The target is a Trm112 family protein. Its binding site combines exposed hydrophobic side chains and accessible loop backbone with several charged residues.

Target sequence: MKYRLMDILACPMCKKAPLKLLTLKVEDREPPPTVPSKCRFYCAWKKGDVDEVKPSDEDCRECFSKEIVEGVLLCDGCGRWYPIIDEIPYMMPDEIRLSYLDVKEQELMFMRRWLDLLPKEVVEEGKPFNAESLKELKE

Starting design, a 67-residue minibinder: QKFPSLADLLGGGIPEKVDFNNPEDVAEFLKEYSDDPPSLEEVKELMKEAKKISPLELHRRFMRYLK

Structure prediction before any mutation:
């Protein structure tokens, strides 16, 4: 996932944007020869509104050299969390996350994998589920 | 047993200007936000496959186009 994607993502349940980003694993990548157009509303690289932080072309080139491999998206409006797994943000509504076993198992395995680094907002207070649900995994 | 549509998966978390039931709208959205956007024909194929693959695989295939 590129940081730029934060400019278009909102909570699938409550629609709040921007989401809060916690990076767990970030890797360097070869940027494209031409950096895409600048973010419209929110700069996740500089952590502020585009009109306030005013990212330079060089800020955006550095931003595009990064790939978020693992992370968490947090909605501070409703307390929901959404994992970034193998460069992909999983932004599914509660009905899908709770009803499809392969979806829930992937997200529980993510929580188990990062348990020591994840904040209380995910592991203790997270919605639609938290670390109490780890007992559903078979080991 | 019912496989969700692309709209069921994405319609809440991405800007509402896109009708995720319309392949032309999806293709136009991806032209703006992808480094290597799919053709309209590739979008139509993905949306046909949506009824045959798990929600997890559908979400993964779509989100790979976004950067």
């Amino acid at each position: 996932m590129k940081y730029r994607l934060m400019d278009i993502l909102a909570c699938p349940m409550c629609k709040k944007a921007p989401l809060k980003l916690l990076t767990l694993k970030v890797e360097d990548r070869e940027p494209p020869p031409t950096v895409p157009s600048k973010c419209r509303f929110y700069c996740a690289w500089k952590k502020g509104d585009v009109d306030e932080v005013k990212p330079s072309d060089e800020d955006c080139r550095e931003c595009f050299s990064k790939e978020i491999v693992e992370g968490v998206l947090l909605c501070d409006g409703c307390g929901r969390w959404y994992p970034i797994i193998d460069e992909i943000p999983y932004m599914m509504p509660d009905e899908i996350r709770l009803s499809y076993l392969d979806v829930k198992e992937q997200e529980l395995m993510f929580m188990r994998r990062w348990l020591d680094l994840l904040p209380k907002e995910v592991v203790e207070e997270g919605k639609p589920f938290n670390a109490e649900s780890l007992k559903e995994l078979k080991e | 047993q019912k496989f969700p549509s692309l709209a069921d998966l994405l319609g809440g978390g991405i800007p509402e200007k896109v009708d995720f039931n319309n392949p032309e709208d999806v293709a136009e959205f991806l032209k703006e936000y992808s480094d290597d956007p799919p053709s309209l024909e590739e979008v139509k194929e993905l949306m046909k496959e949506a009824k045959k693959i798990s929600p997890l695989e559908l979400h993964r295939r779509f989100m790979r186009y976004l950067k």

The binder's fourth helix lies against the target loop from I88 to M92, its first helix and the loop before it reach target I96 and Y100, and its second helix meets target R4 and I8. Nothing here is measured: the structures and all effects on binding are a model's predictions. Each mutant is built from the best design so far and compared with it, and every replacement is in the binder.

What does H59->W + L66->N do to the fourth helix?

Binder H59 hydrogen-bonds to the backbone of target P89 and M91 and rests against Y90, M91 and M92, while binder L66 touches target L5. Predicted binding is reduced, so the starting design stays. Tryptophan keeps the bond to P89 but not to M91, and asparagine makes no lasting contact. Either loss could be responsible.

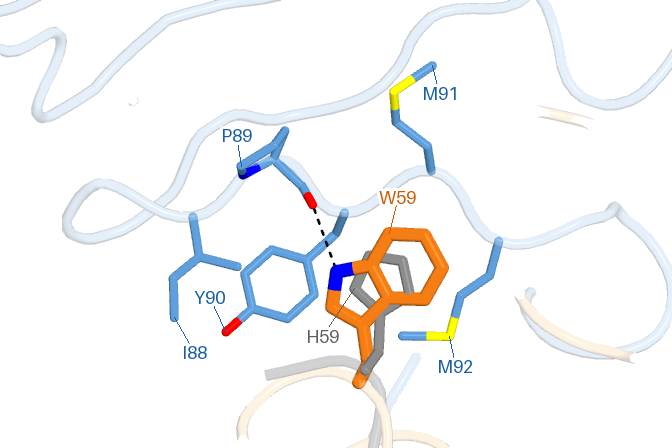
H59->W beside target I88 to M92, with the old side chain gray, the new one orange and target residues blue. Dashes in these pictures mark polar contacts in a single prediction; only those that persist from model to model count as bonds in the text.

How does G13->Y fare in the first helix?

Binder G13 shares a backbone hydrogen bond with target A10. The replacement is expected to reduce affinity and is dropped. Tyrosine leans on target L9 and binder G11 bonds to target K15, but the A10 bond disappears, as does binder H59's hold on target M91. Glycine probably lets the backbones approach closely.

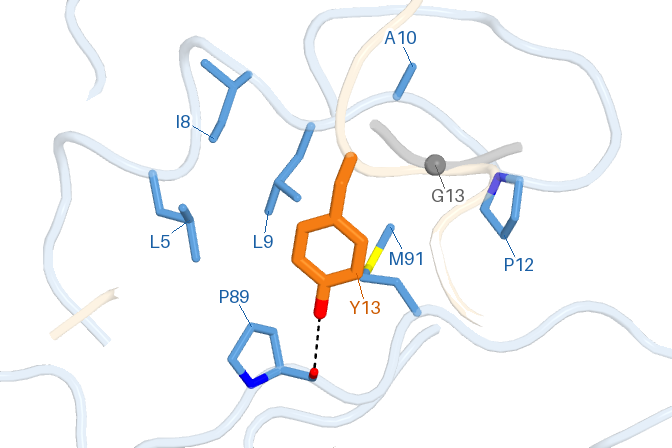
G13->Y among target I8, L9, A10 and M91.

Does reversing a charge with K17->E matter?

Binder K17 sits in a loop with no consistent target contact. Predicted binding is essentially unchanged, and lysine stays. Glutamate finds no partner either, which likely explains the indifference.

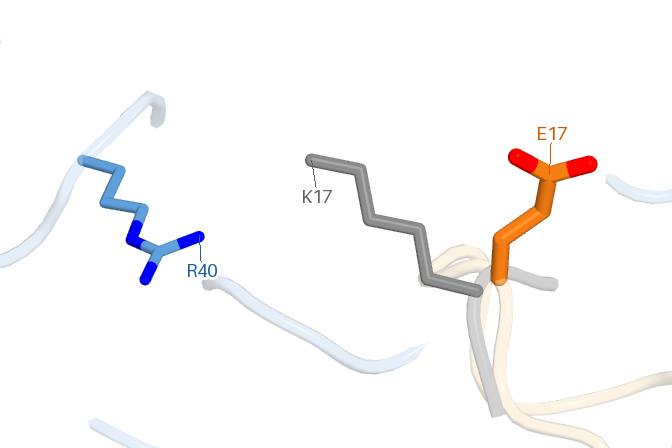
K17->E shown with target R40.

What comes of G12->Y + K67->M?

Binder G12 grazes target A10 to P12 and K15, and the binder's terminal K67 brushes target K2. Predicted binding is about the same, so neither is kept. Tyrosine lies against target P12 and K15, and methionine against target E87 and I88, yet the added packing brings no evident gain.

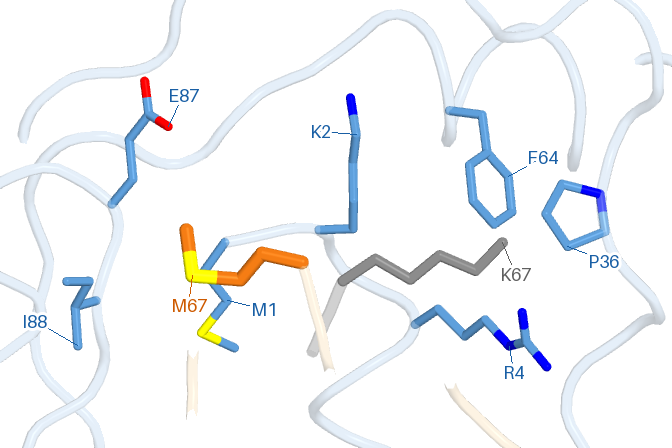
K67->M near target K2, E87 and I88.

What if L56->A + R60->Q shortens two side chains in the fourth helix?

Binder L56 nestles among target Y90, D102, V103 and Q106. Binder R60 touches target I88 and hydrogen-bonds to Y90 and Q106. The pair is expected to reduce affinity and is set aside. Both new residues only skim the surface, and binder G13 and F29 lose contacts too. Reach appears to matter at one or both positions.

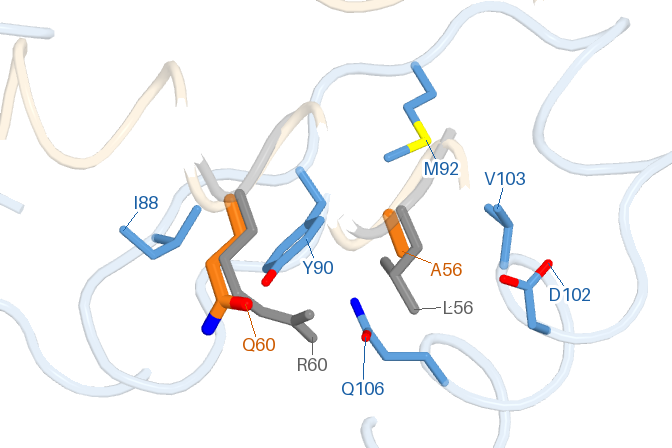
L56->A + R60->Q facing target I88, Y90, D102, V103 and Q106.

How does D8->E + D35->G compare?

Binder D8, in the first helix, lightly touches target P93, and binder D35, in a loop, does the same to target P36. Predicted binding is improved, making this the best design so far. Both contacts remain faint, while binder F3 now meets target Y100. Glycine may relax the loop, but the contacts offer no clear explanation.

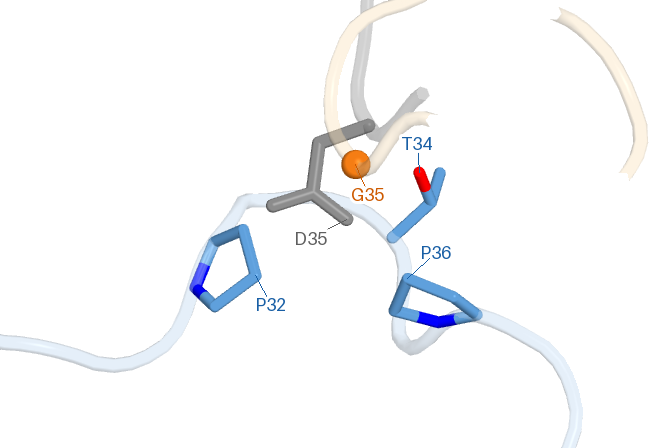
D35->G near target P32, T34 and P36.

What happens with H59->R alone?

Binder H59 still packs against the target loop and bonds to its backbone at P89 and M91. Predicted binding is greatly reduced, and histidine stays. Arginine touches target M92 and P93 but makes neither bond, suggesting that a long, flexible side chain cannot reproduce the compact ring's fit.

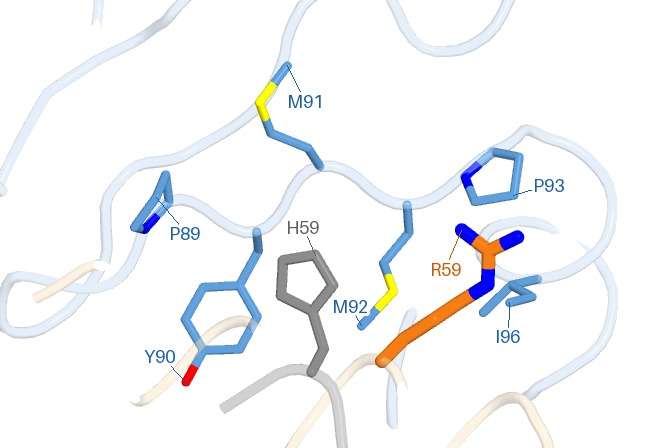
H59->R against target P89 to P93.

And P55->M, early in the fourth helix?

Binder P55 rests on target I96 and Y100. This mutant is expected to reduce affinity sharply and is discarded. Methionine touches the same pair, but binder Q1 and K2 lose target Y100, and binder P4 loses target I96. The longer side chain may crowd out the binder's N-terminal loop.

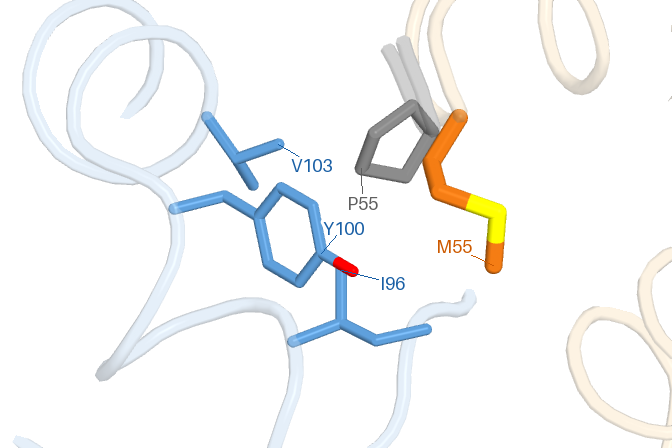
P55->M beside target I96, Y100 and V103.

What do the charges of P55->D + L56->K bring?

Together, binder P55 and L56 cover target Y90, I96, Y100, D102 and Q106. Predicted binding is strongly reduced, and neither replacement is retained. The mutant cannot be reliably placed on the target, so its contacts are unknown. Burying charges against a largely nonpolar patch is a plausible cost.

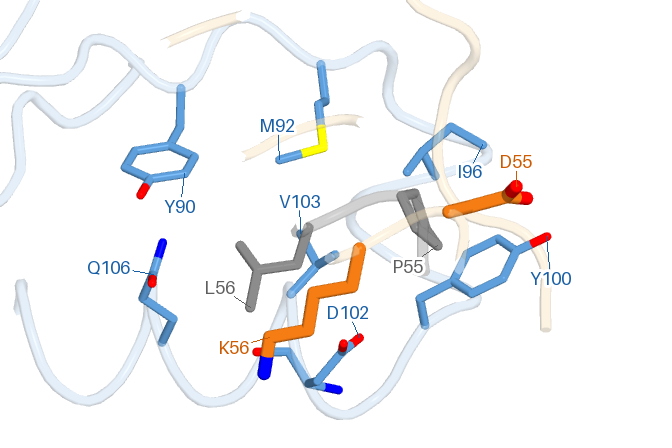
P55->D + L56->K laid onto the earlier design's pose, with target Y90, I96, Y100 and D102.

How does L9->I + G12->R + E28->K turn out?

Binder L9 contacts target M92, binder G12 skims the loop around target P12, and binder E28 has no regular partner. Predicted binding is reduced, so all three are dropped. Arginine reaches target P12 and P93, but isoleucine only grazes M92, and binder S54 loses its bond to target D102. Looser packing at position 9 may contribute, though no replacement is isolated.

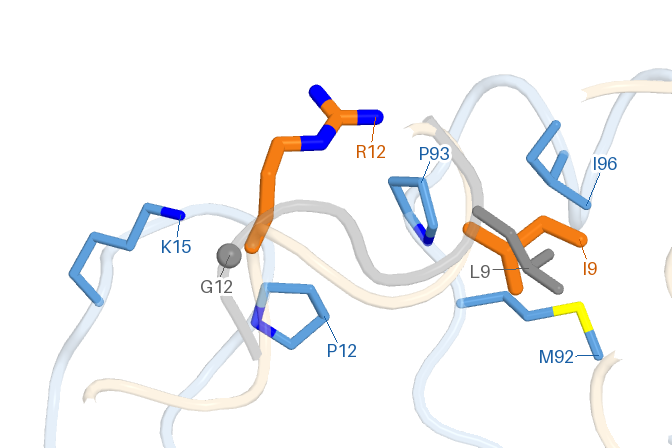
L9->I + G12->R near target P12, K15, M92 and P93.

What follows from Q1->W + Y33->D?

Binder Q1 lies on target Y100, and binder Y33, in the second helix, on target I8. The mutant is expected to reduce affinity and goes no further. Tryptophan preserves the Y100 contact, whereas aspartate scarcely reaches target R4 or I8. It may be too short to make up for the ring.

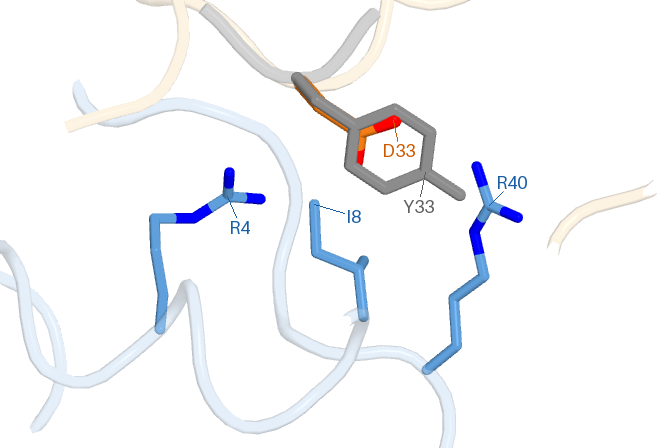
Y33->D with target R4, I8 and R40.

What is the effect of M63->V?

Binder M63 extends from the fourth helix onto target I88 and P89. Predicted binding is greatly reduced, so methionine remains. Valine touches both, but hydrogen bonds vanish between binder H59 and target M91, and between binder S54 and target D102. A short, beta-branched residue, less suited to helices, may alter how this helix sits.

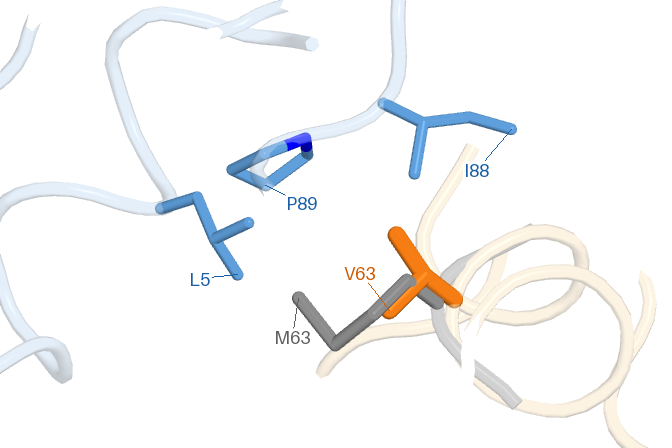
M63->V beside target L5, I88 and P89.

Where does G12->I + H59->R + Y65->F lead?

Binder G12 makes only glancing contacts, H59 grips target P89 to M92, and binder Y65 has no stable partner. The combination is expected to reduce affinity greatly and is rejected. The binder shifts: its R59 bonds to the backbone of target M91 and its R60 pairs with target D102, but its N-terminal loop loses contacts with target I96 and Y100. Given its effect alone, H59->R is the likeliest cause.

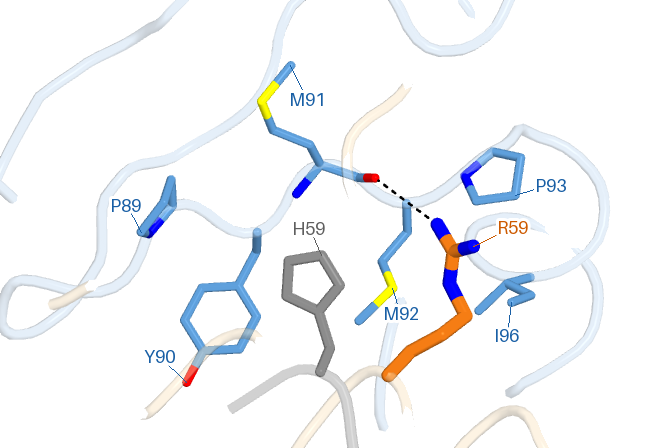
H59->R with target P89 to P93 and I96.

What about L9->V + P15->A?

Binder L9 touches target M92, and binder P15, in a loop, lies over target I8 and A10. Predicted binding is improved, and both are carried forward. Valine keeps the M92 contact, while alanine forms a backbone hydrogen bond with I8. Unlike proline, alanine has a backbone NH to donate, which may help, although the two replacements' effects cannot be separated.

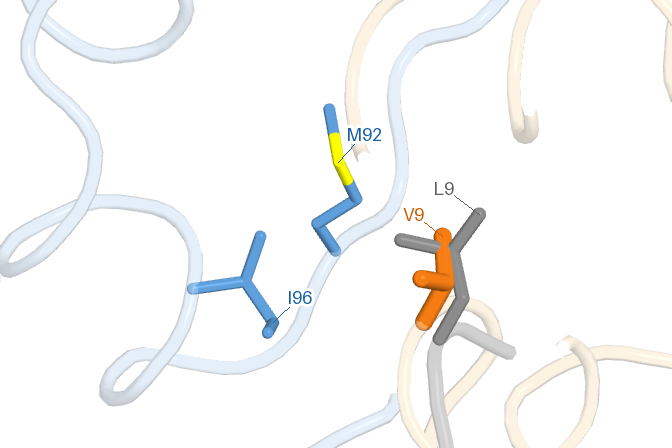
L9->V next to target M92 and I96.

How does the second helix take E32->K?

Binder E32 is in slight contact with target P36 and S37. The replacement is expected to enhance affinity and joins the best design so far. Lysine sits near target R40, a like charge, so its own contacts do not explain the gain. Elsewhere, binder G12 gains a backbone bond to target P12 as binder G11 loses one to target K15.

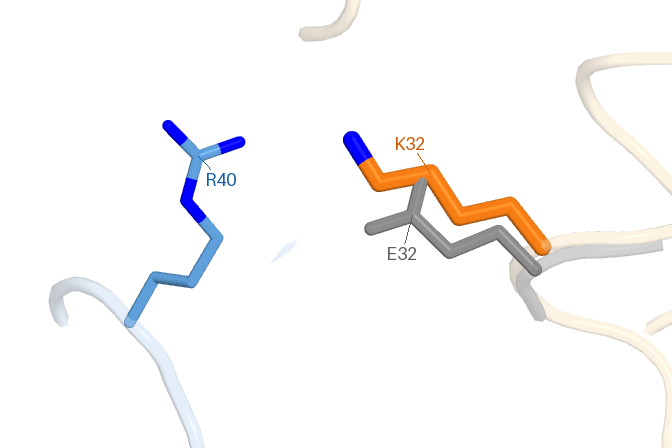
E32->K shown with target R40.

What does P4->L + L10->V + Y33->E change?

Binder P4 contacts target I96 and Y100, binder L10 brushes target P12, M91 and P93, and binder Y33 rests on target I8. Predicted binding is improved, and all three are kept. Leucine retains proline's partners, and valine has no persistent contact. Glutamate still touches I8, adding salt bridges to target R4 and R40 and a backbone hydrogen bond with R4. Its extra reach over aspartate plausibly helps, though the credit may be shared.

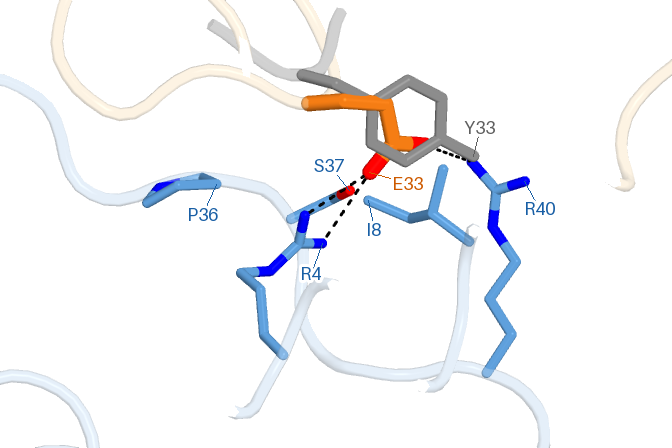
Y33->E among target R4, I8, S37 and R40.

What results from G12->I + H59->T?

Binder G12 now bonds through its backbone to target K15. Binder H59 lies against target Y90 to M92 and bonds to M91's backbone. Predicted binding is reduced, and neither is adopted. Isoleucine keeps the K15 bond and adds contact with target P12 and P93, but threonine loses M91, and binder K67 lets go of target K2 and I88. Losing histidine's fit is again a likely cause.

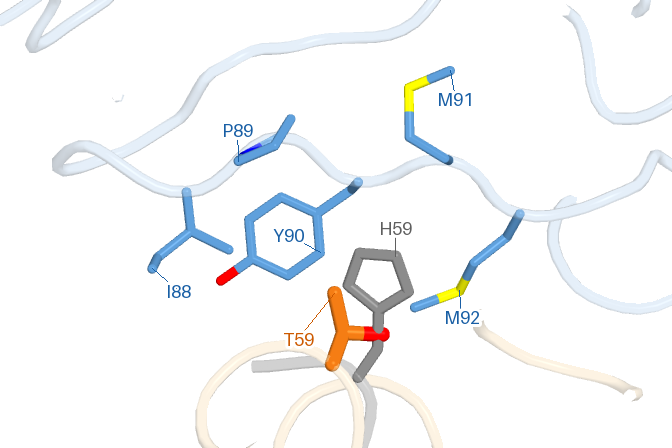
H59->T beside target I88 to M92.

Which design is best overall?

It carries P4->L + D8->E + L9->V + L10->V + P15->A + E32->K + Y33->E + D35->G. Its predicted binding is greatly improved over the start, and its interface is modelled with confidence.

Final sequence: QKFLSLAEVVGGGIAEKVDFNNPEDVAEFLKKESGDPPSLEEVKELMKEAKKISPLELHRRFMRYLK

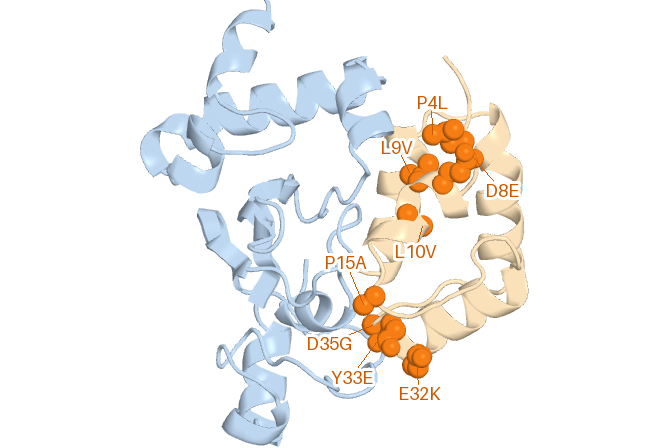
The whole final complex, with the target pale blue, the binder pale orange and side chains that differ from the start as orange spheres.

So what does this target want from a binder?

The predictions favor leaving the binder's fourth helix intact: compact P55 against target Y100, hydrophobic L56 and hydrogen-bonding R60 around target Y90 and Q106, H59 bonded to the backbone of target M91, and unbranched M63 over target I88.

Elsewhere they favor glycine at binder position 13, close to the backbone of target A10. With less certainty, since these arrive in combinations, they favor valine at 9 against target M92, alanine at 15 beside target I8, and glutamate at 33 reaching target R4 and R40. Lysine at binder position 32 is also preferred, for no clear reason.

They argue against replacing binder H59, putting bulk at 13 or 55, charging 55 and 56 together, shortening 56 and 60 together, or placing valine at 63. In these models, new packing seldom makes up for a lost hydrogen bond to the target's backbone.